Designing a minibinder for an ArnR1-like winged helix-turn-helix protein

The target is an ArnR1-like winged helix-turn-helix domain-containing protein from Candidatus Lokiarchaeota archaeon.

Target sequence: MEKTAHDPSEKDKETLLSFRYLLGEMGIQMLVAIYRGANTKTAIQLLSGVPMSCVIGRLPVLLNLNLVYQTQEEYHVTEKGIQFLKVTDQD

Starting binder: PSPPPALAAALEGLSILERMYLFLEMGEEQEREFLRQTSDPEMRREYREDSRRWRRDVLAGIRAAQ

This is the structural model for those sequences.
């Protein structure tokens, strides 16, 4: 696990859990869709069921929290995003 | 690559509450910009409704974190 009592990993887990409040149900649904292979806004909309206007509004949150990254117009989940999905039992 | 890494690092230096308030401000700015650029009544209505729901949920998270 970890070797020191003041290791940031406990703080990191608390930080990850707090992202639930910033993402909301729709943000979590979008992250799940991206994890399952949706890599464009349209694919995210179709797989998550989230309206396009909401997809547009939540993608910056996912990017700024480093749960998702974008390369050449495609969205992909980060390692931190996978950790978030595991902590919240969404994988 | 994990863009934007500099912003993510800056956010990690903030407390949970500071982060939540920062995102509330960002959401308000995003809403103003979206509505400035969008004339479709249905898209405007959907965005406003989502923004209200999102802000409500963030505020609930702030109360839970106190």
């Amino acid at each position: 696990m970890e070797k020191t009592a003041h290791d940031p990993s406990e703080k990191d887990k608390e930080t990850l859990l707090s992202f639930r409040y910033l993402l909301g149900e729709m943000g979590i649904q979008m992250l799940v869709a991206i994890y399952r292979g949706a890599n464009t806004k349209t694919a995210i909309q179709l797989l998550s069921g989230v309206p396009m206007s909401c997809v547009i509004g939540r993608l910056p949150v996912l990017l700024n929290l480093n749960l998702v990254y974008q390369t050449q117009e495609e969205y992909h989940v980060t390692e931190k995003g996978i950790q978030f999905l595991k902590v919240t039992d969404q994988d | 690559p994990s863009p934007p890494p500099a912003l993510a690092a800056a956010l990690e230096g903030l407390s949970i509450l500071e982060r939540m308030y920062l995102f509330l401000e960002m959401g308000e700015e995003q809403e103003r910009e979206f509505l400035r650029q969008t004339s479709d009544p249905e898209m405007r209505r959907e965005y406003r409704e989502d923004s209200r729901r999102w802000r409500r949920d963030v505020l609930a998270g702030i109360r839970a974190a106190q």

All structures and binding outcomes here are computed predictions, not experimental measurements.

1. Problem: What does I16K do in the binder's second helix? Solution: The mutant scores below the starting design, which remains the template, the design each mutation is made from and compared with. I16 rests against the target's E14 and S18. Lysine could in principle pair with the glutamate, but this mutant has no reliable predicted placement on the target. The site may prefer a nonpolar side chain.

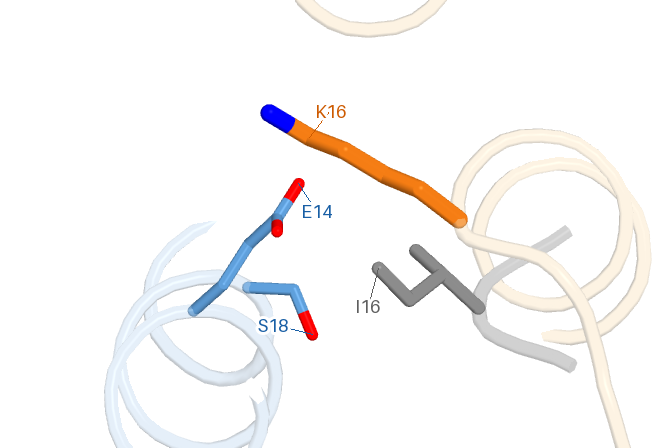
I16K near the target's E14 and S18, with the old side chain gray, the new one orange and target residues blue. Here and below, any dashes link polar atoms that lie close in one sampled model; the text follows the consensus of the predictions, so the two can differ.

2. Problem: How does a ring fare at the same position, with I16Y? Solution: This mutant also scores below the template, and its binding position is uncertain. Tyrosine offers plenty of nonpolar surface, but its rigid ring and polar tip may fit poorly where isoleucine meets the target's E14 and S18.

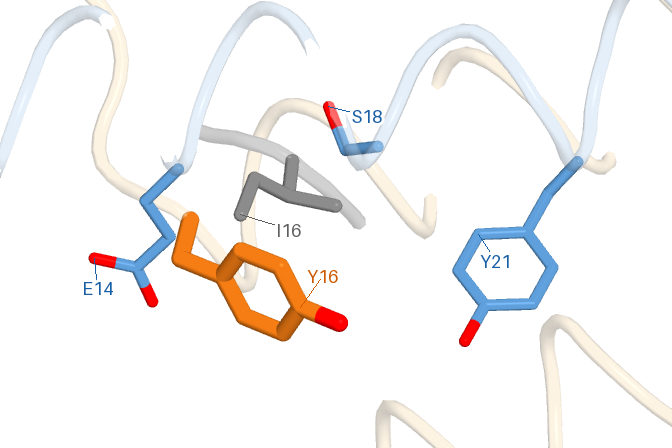
I16Y with the target's E14, S18 and Y21.

3. Problem: What happens with A8G in the first helix? Solution: The template scores above it. A8 only grazes the target's N64 and N66, and the mutant cannot be placed with confidence. Glycine makes a backbone more flexible, so the cost may come from a loosened helix.

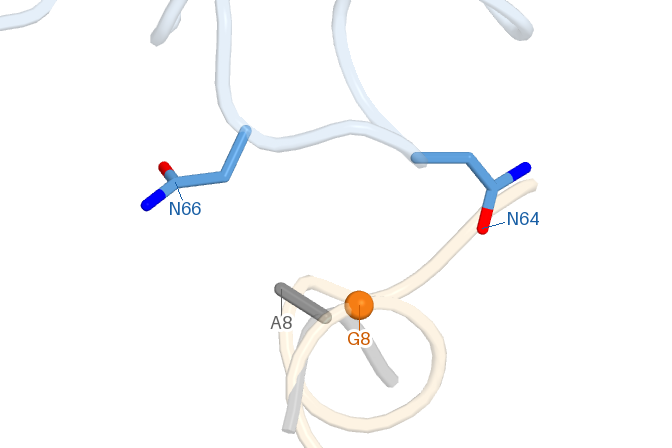
A8G beside the target's N64 and N66.

4. Problem: How does Y47N affect the third helix? Solution: It scores below the template, with no trustworthy model of the complex. Y47 lies over the target's G57. Glycine has no side chain, leaving a patch of helix that a flat ring can cover, and short, polar asparagine probably cannot do that job.

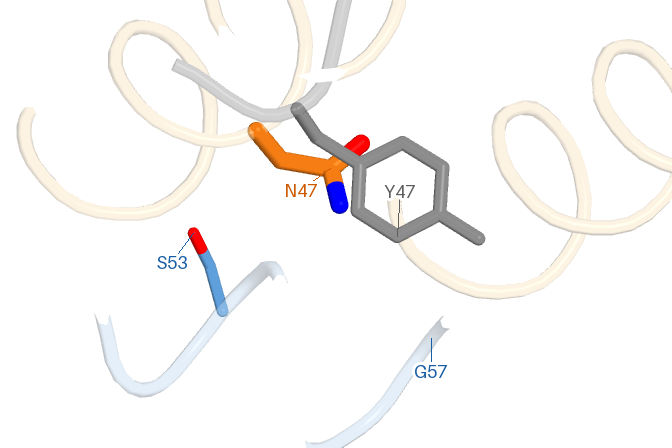
Y47N with the target's S53 and G57.

5. Problem: What comes of R53W, further along that helix? Solution: The mutant scores below the template. R53 has no lasting contact with the target, yet the predicted arrangement becomes uncertain with tryptophan in its place. The contacts do not explain why.

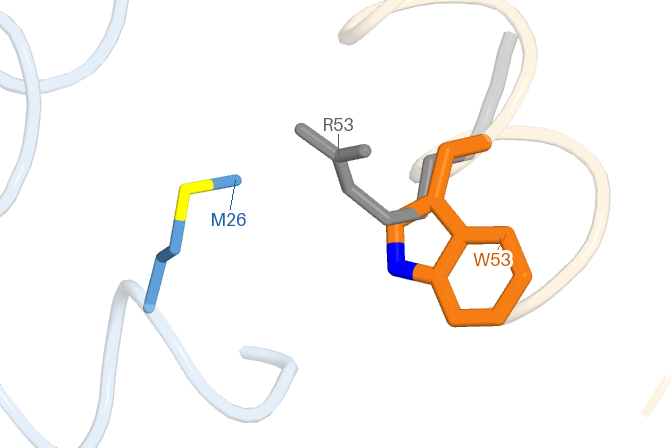
R53W laid onto the template's pose, near the target's M26.

6. Problem: What does V58P do to the design? Solution: It scores below the template and leaves the binding position unresolved. V58 makes a hydrophobic contact with the target's L22. Proline lacks the backbone NH needed for helical hydrogen bonding, so it may distort the third helix as well as disturb that contact.

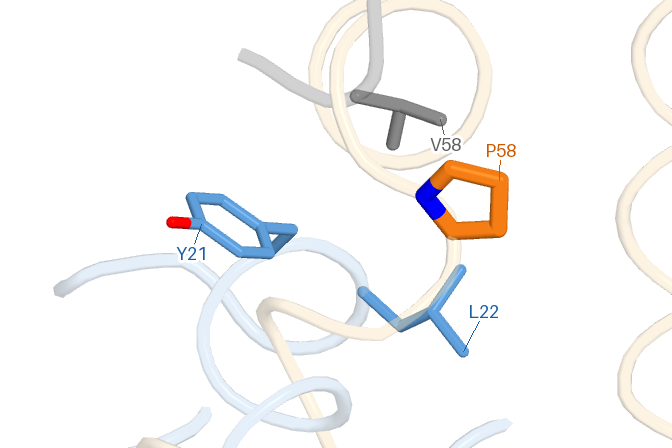
V58P laid onto the template's pose, with the target's Y21 and L22.

7. Problem: How does F23V in the second helix compare? Solution: The template again scores above the mutant. F23 nestles among the target's L22, V61, N64 and L65, a largely hydrophobic cluster. Valine is also nonpolar but probably too short to fill this space, and no dependable complex emerges.

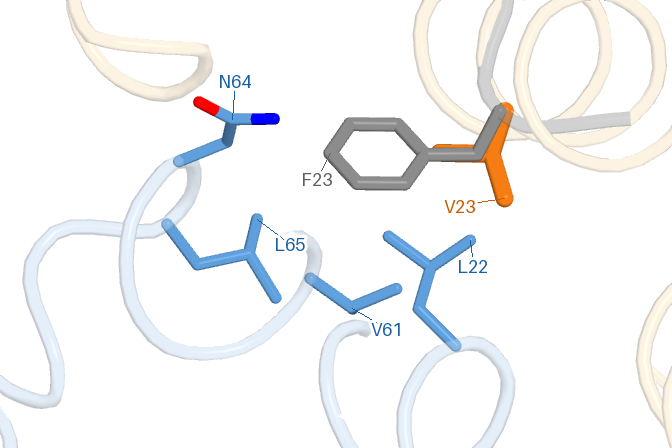
F23V laid onto the template's pose, among the target's L22, V61, N64 and L65.

8. Problem: What is the effect of M43I in the third helix? Solution: It scores below the template, without a clear placement. M43 has no consistent target contact, so there is no obvious lost interaction to blame. Isoleucine branches close to the backbone and may be less accommodating than flexible methionine.

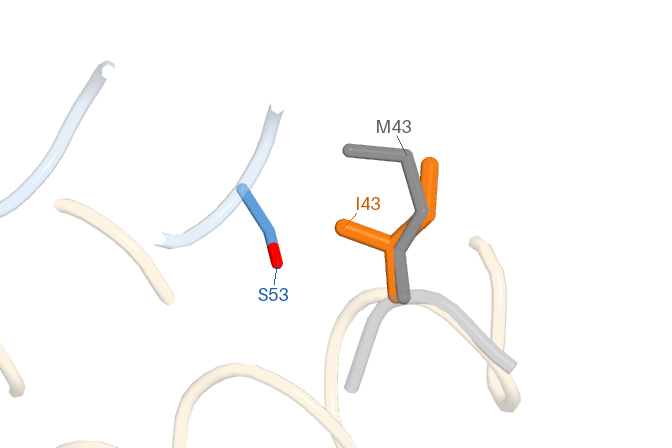
M43I near the target's S53.

9. Problem: What about G61W, toward the end of that helix? Solution: This mutant scores below the template, and where it would sit is unclear. G61 just brushes the target's Y21. Such a close approach may leave too little room for the largest side chain.

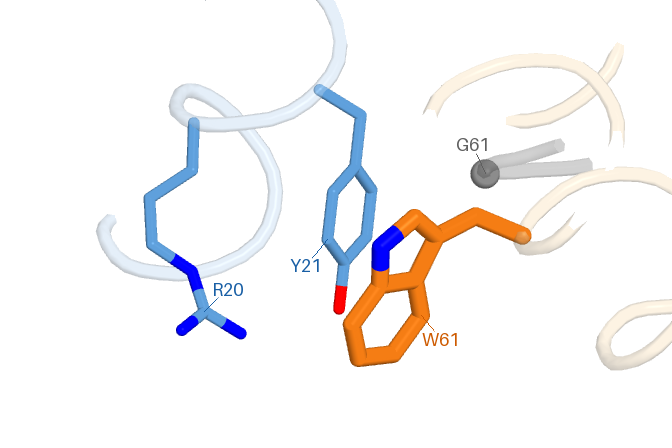
G61W beside the target's R20 and Y21.

10. Problem: Where does F34M leave the design? Solution: Its score falls below the template's, and the model of the complex is unreliable. F34, in the second helix, does not steadily touch the target at this stage. Its ring might support the binder's own fold, though the contacts offer no explanation.

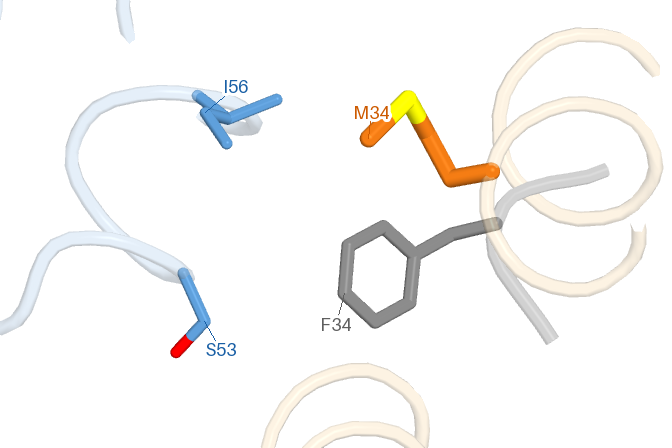
F34M with the target's S53 and I56.

11. Problem: How does position 43 respond to M43W? Solution: Like M43I, it scores below the template and has no convincing placement. Again, no steady contact accounts for the result. Both replacements are less flexible than methionine, which may matter here.

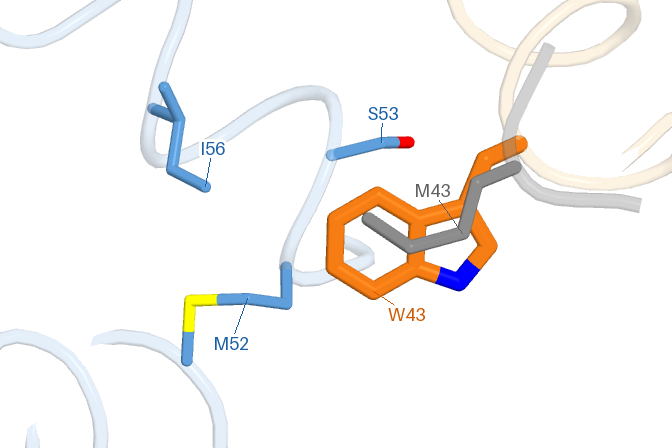
M43W near the target's M52, S53 and I56.

12. Problem: What happens at position 47 with Y47A? Solution: The mutant scores below the template, its position on the target uncertain. Alanine suits a helix and is nonpolar, yet it fails to stand in for tyrosine, as asparagine did. That points to the missing ring over the target's G57 as the shared cause.

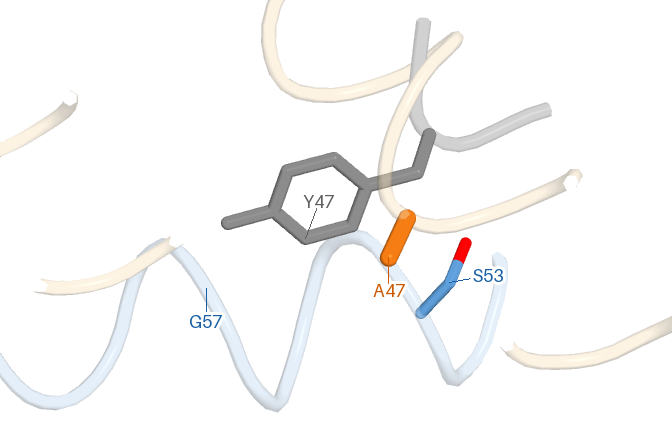
Y47A with the target's S53 and G57.

13. Problem: How does I16M compare with the template? Solution: It scores about level, so the template stays. M16 keeps the contact with the target's S18 but loses E14. Elsewhere, the binder's M43 touches S53 on the target, E46 hydrogen-bonds to that serine, and W54 leans on the target's L22. Given the lysine and tyrosine results, position 16 seems to prefer a medium-sized nonpolar side chain.

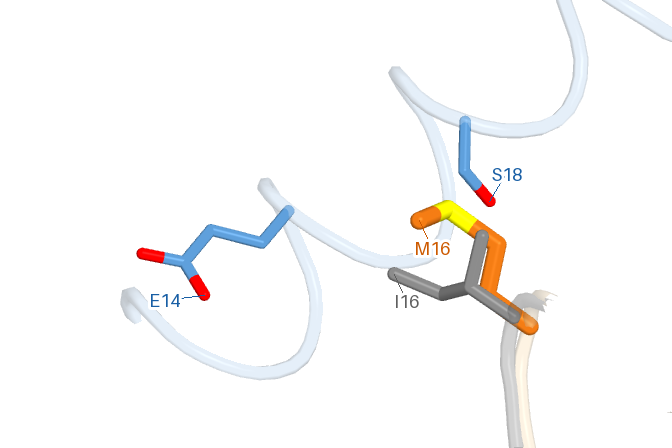
I16M beside the target's E14 and S18.

14. Problem: What does M26W do in the second helix? Solution: It scores far above the template and takes its place. M26 touched the target's polar N64, whereas W26 lies against P60 and V61, a nonpolar surface that plausibly suits the broad indole ring. The binder's Q30 gives up its contact with P60. Meanwhile, the backbone of A8 gains a hydrogen bond to the target's N64, and E46 gains one to the target's S53.

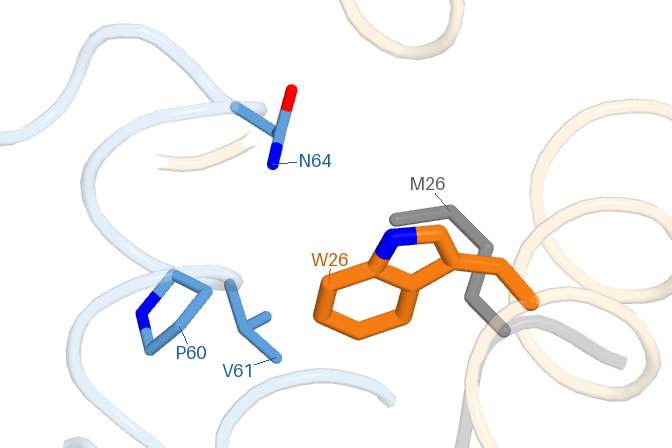
M26W with the target's P60, V61 and N64.

15. Problem: With W26 in place, what is the effect of M20F? Solution: The mutant scores far above the template and is carried forward. M20 reached only the target's Y21, while F20 spans S18, Y21 and L22. The binder's A60 also comes to rest on that tyrosine. A phenyl ring probably covers this aromatic and hydrophobic patch more fully than a slender methionine.

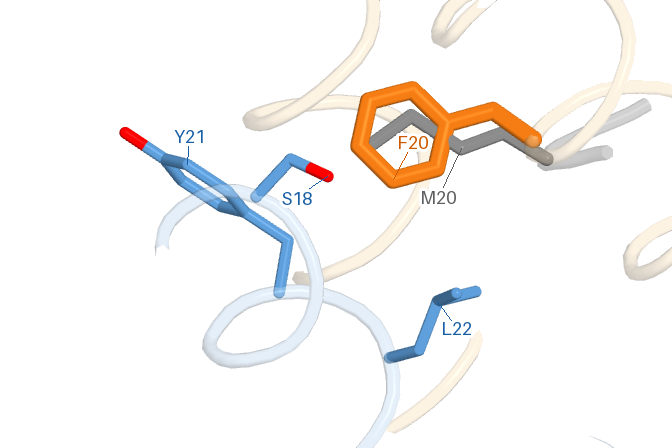
M20F against the target's S18, Y21 and L22.

16. Problem: How does Y47N fare in a template carrying M26W+M20F? Solution: It scores far below that template. The contact with the target's G57 disappears, and N47 finds no stable replacement. The binder's R53 also ends up near the target's R58, bringing positive charges together. The gains elsewhere do not appear to make the tyrosine dispensable.

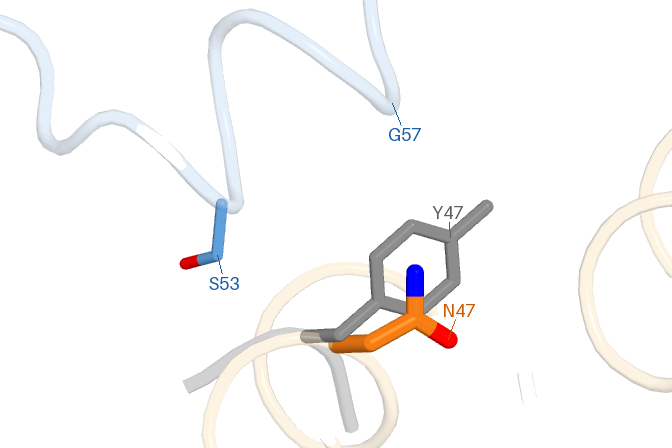
Y47N in the updated template, with the target's S53 and G57.

17. Problem: What follows from W54M in the third helix? Solution: The template scores above this mutant. W54 hydrogen-bonds to the backbone of the target's L22 and presses against both L22 and R58. Methionine, with no ring NH to donate, keeps only the R58 contact. The binder's F23 also loses the target's L65, and A60 loses the target's Y21. Rearranged contacts at the binder's A8 and a new hydrogen bond from R19 to the target's T15 apparently do not compensate.

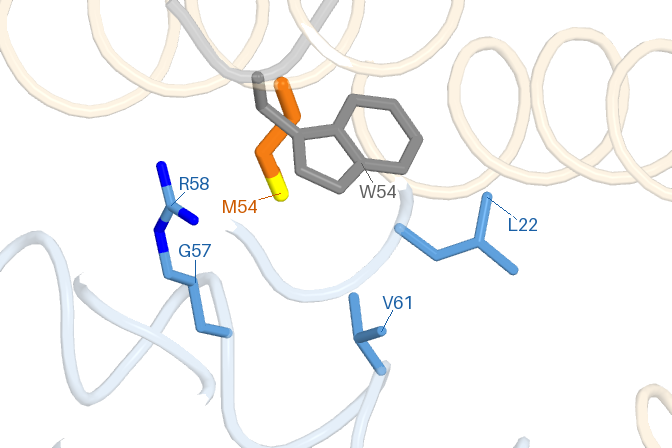
W54M among the target's L22, G57, R58 and V61.

18. Problem: What does L7A do in the first helix? Solution: It scores below the template. L7 rests on the target's N64, which alanine no longer steadily reaches, and the neighboring A8 loses its backbone hydrogen bond to the same residue. The binder's R19 picks up the target's F19 and L22, but the result suggests that leucine's reach helps hold the first helix in place.

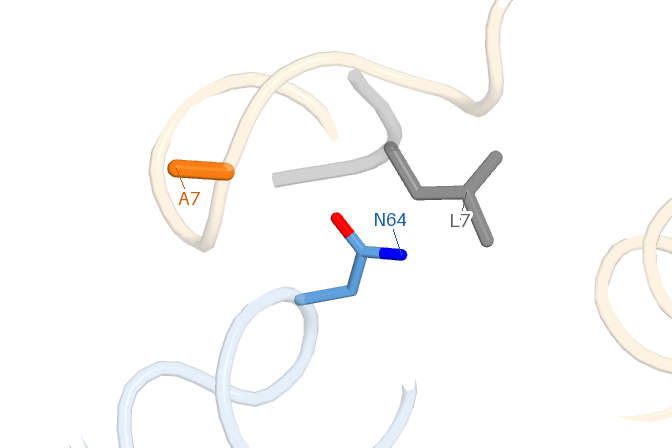
L7A near the target's N64, with the old binder laid onto the new pose.

19. Problem: What happens with A65Y, near the binder's C terminus? Solution: The mutant scores above the template and replaces it. A65 made no regular contact with the target. Y65 extends across the target's E14, S18 and Y21 and hydrogen-bonds to E14. Tyrosine seems well matched to this mixed surface, offering a ring for packing and a hydroxyl for the glutamate.

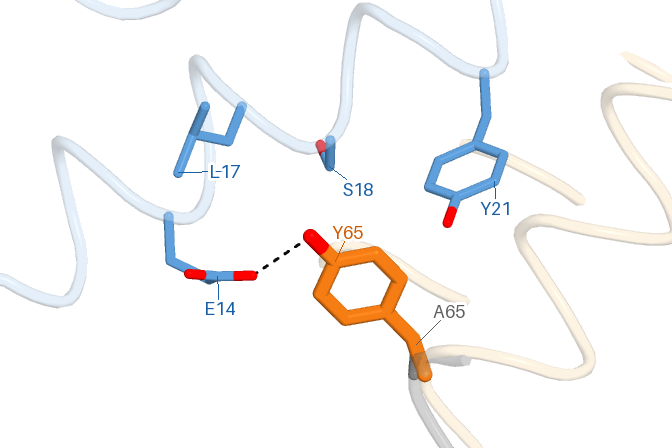
A65Y with the target's E14, L17, S18 and Y21.

The best design is M20F+M26W+A65Y, which scores far above the start and has a confidently predicted interface.

Final binder: PSPPPALAAALEGLSILERFYLFLEWGEEQEREFLRQTSDPEMRREYREDSRRWRRDVLAGIRAYQ

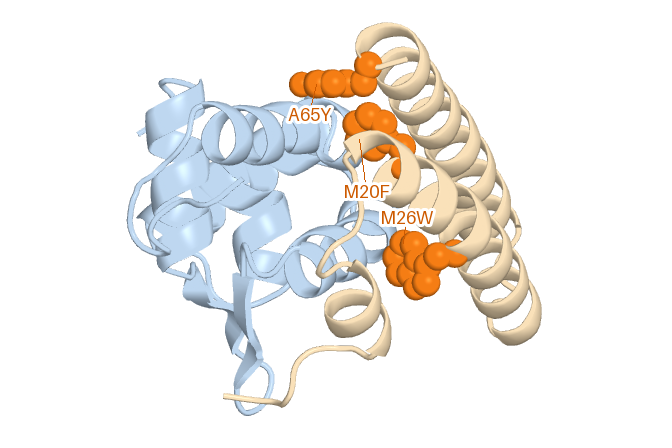
The final complex, with the target pale blue, the binder pale orange and the side chains that differ from the start as orange spheres.

The predictions favor aromatic side chains spread across the target's helices. On the binder's second helix, that means F20 over the target's S18, Y21 and L22, F23 in the cluster around L22, V61 and L65, and W26 on P60 and V61. On the third helix, Y47 covers the target's G57, while W54 and Y65 combine ring packing with hydrogen bonds to the target's L22 backbone and E14, respectively.

Around these, the models favor a medium-sized nonpolar residue at binder position 16 and leucine at 7, against the target's N64. The binder's D50 forms a salt bridge with the target's R58, and E46 hydrogen-bonds to the target's S53, though neither was tested by mutation.

The predictions argue against shrinking binder positions 7, 23, 47 or 54, and against glycine at 8 or proline at 58 within the helices. They also disfavor lysine at 16, methionine at 34, isoleucine at 43 and added bulk at 16, 43, 53 or 61. A larger ring is favored where the modelled target offers a matching surface for it to lie on.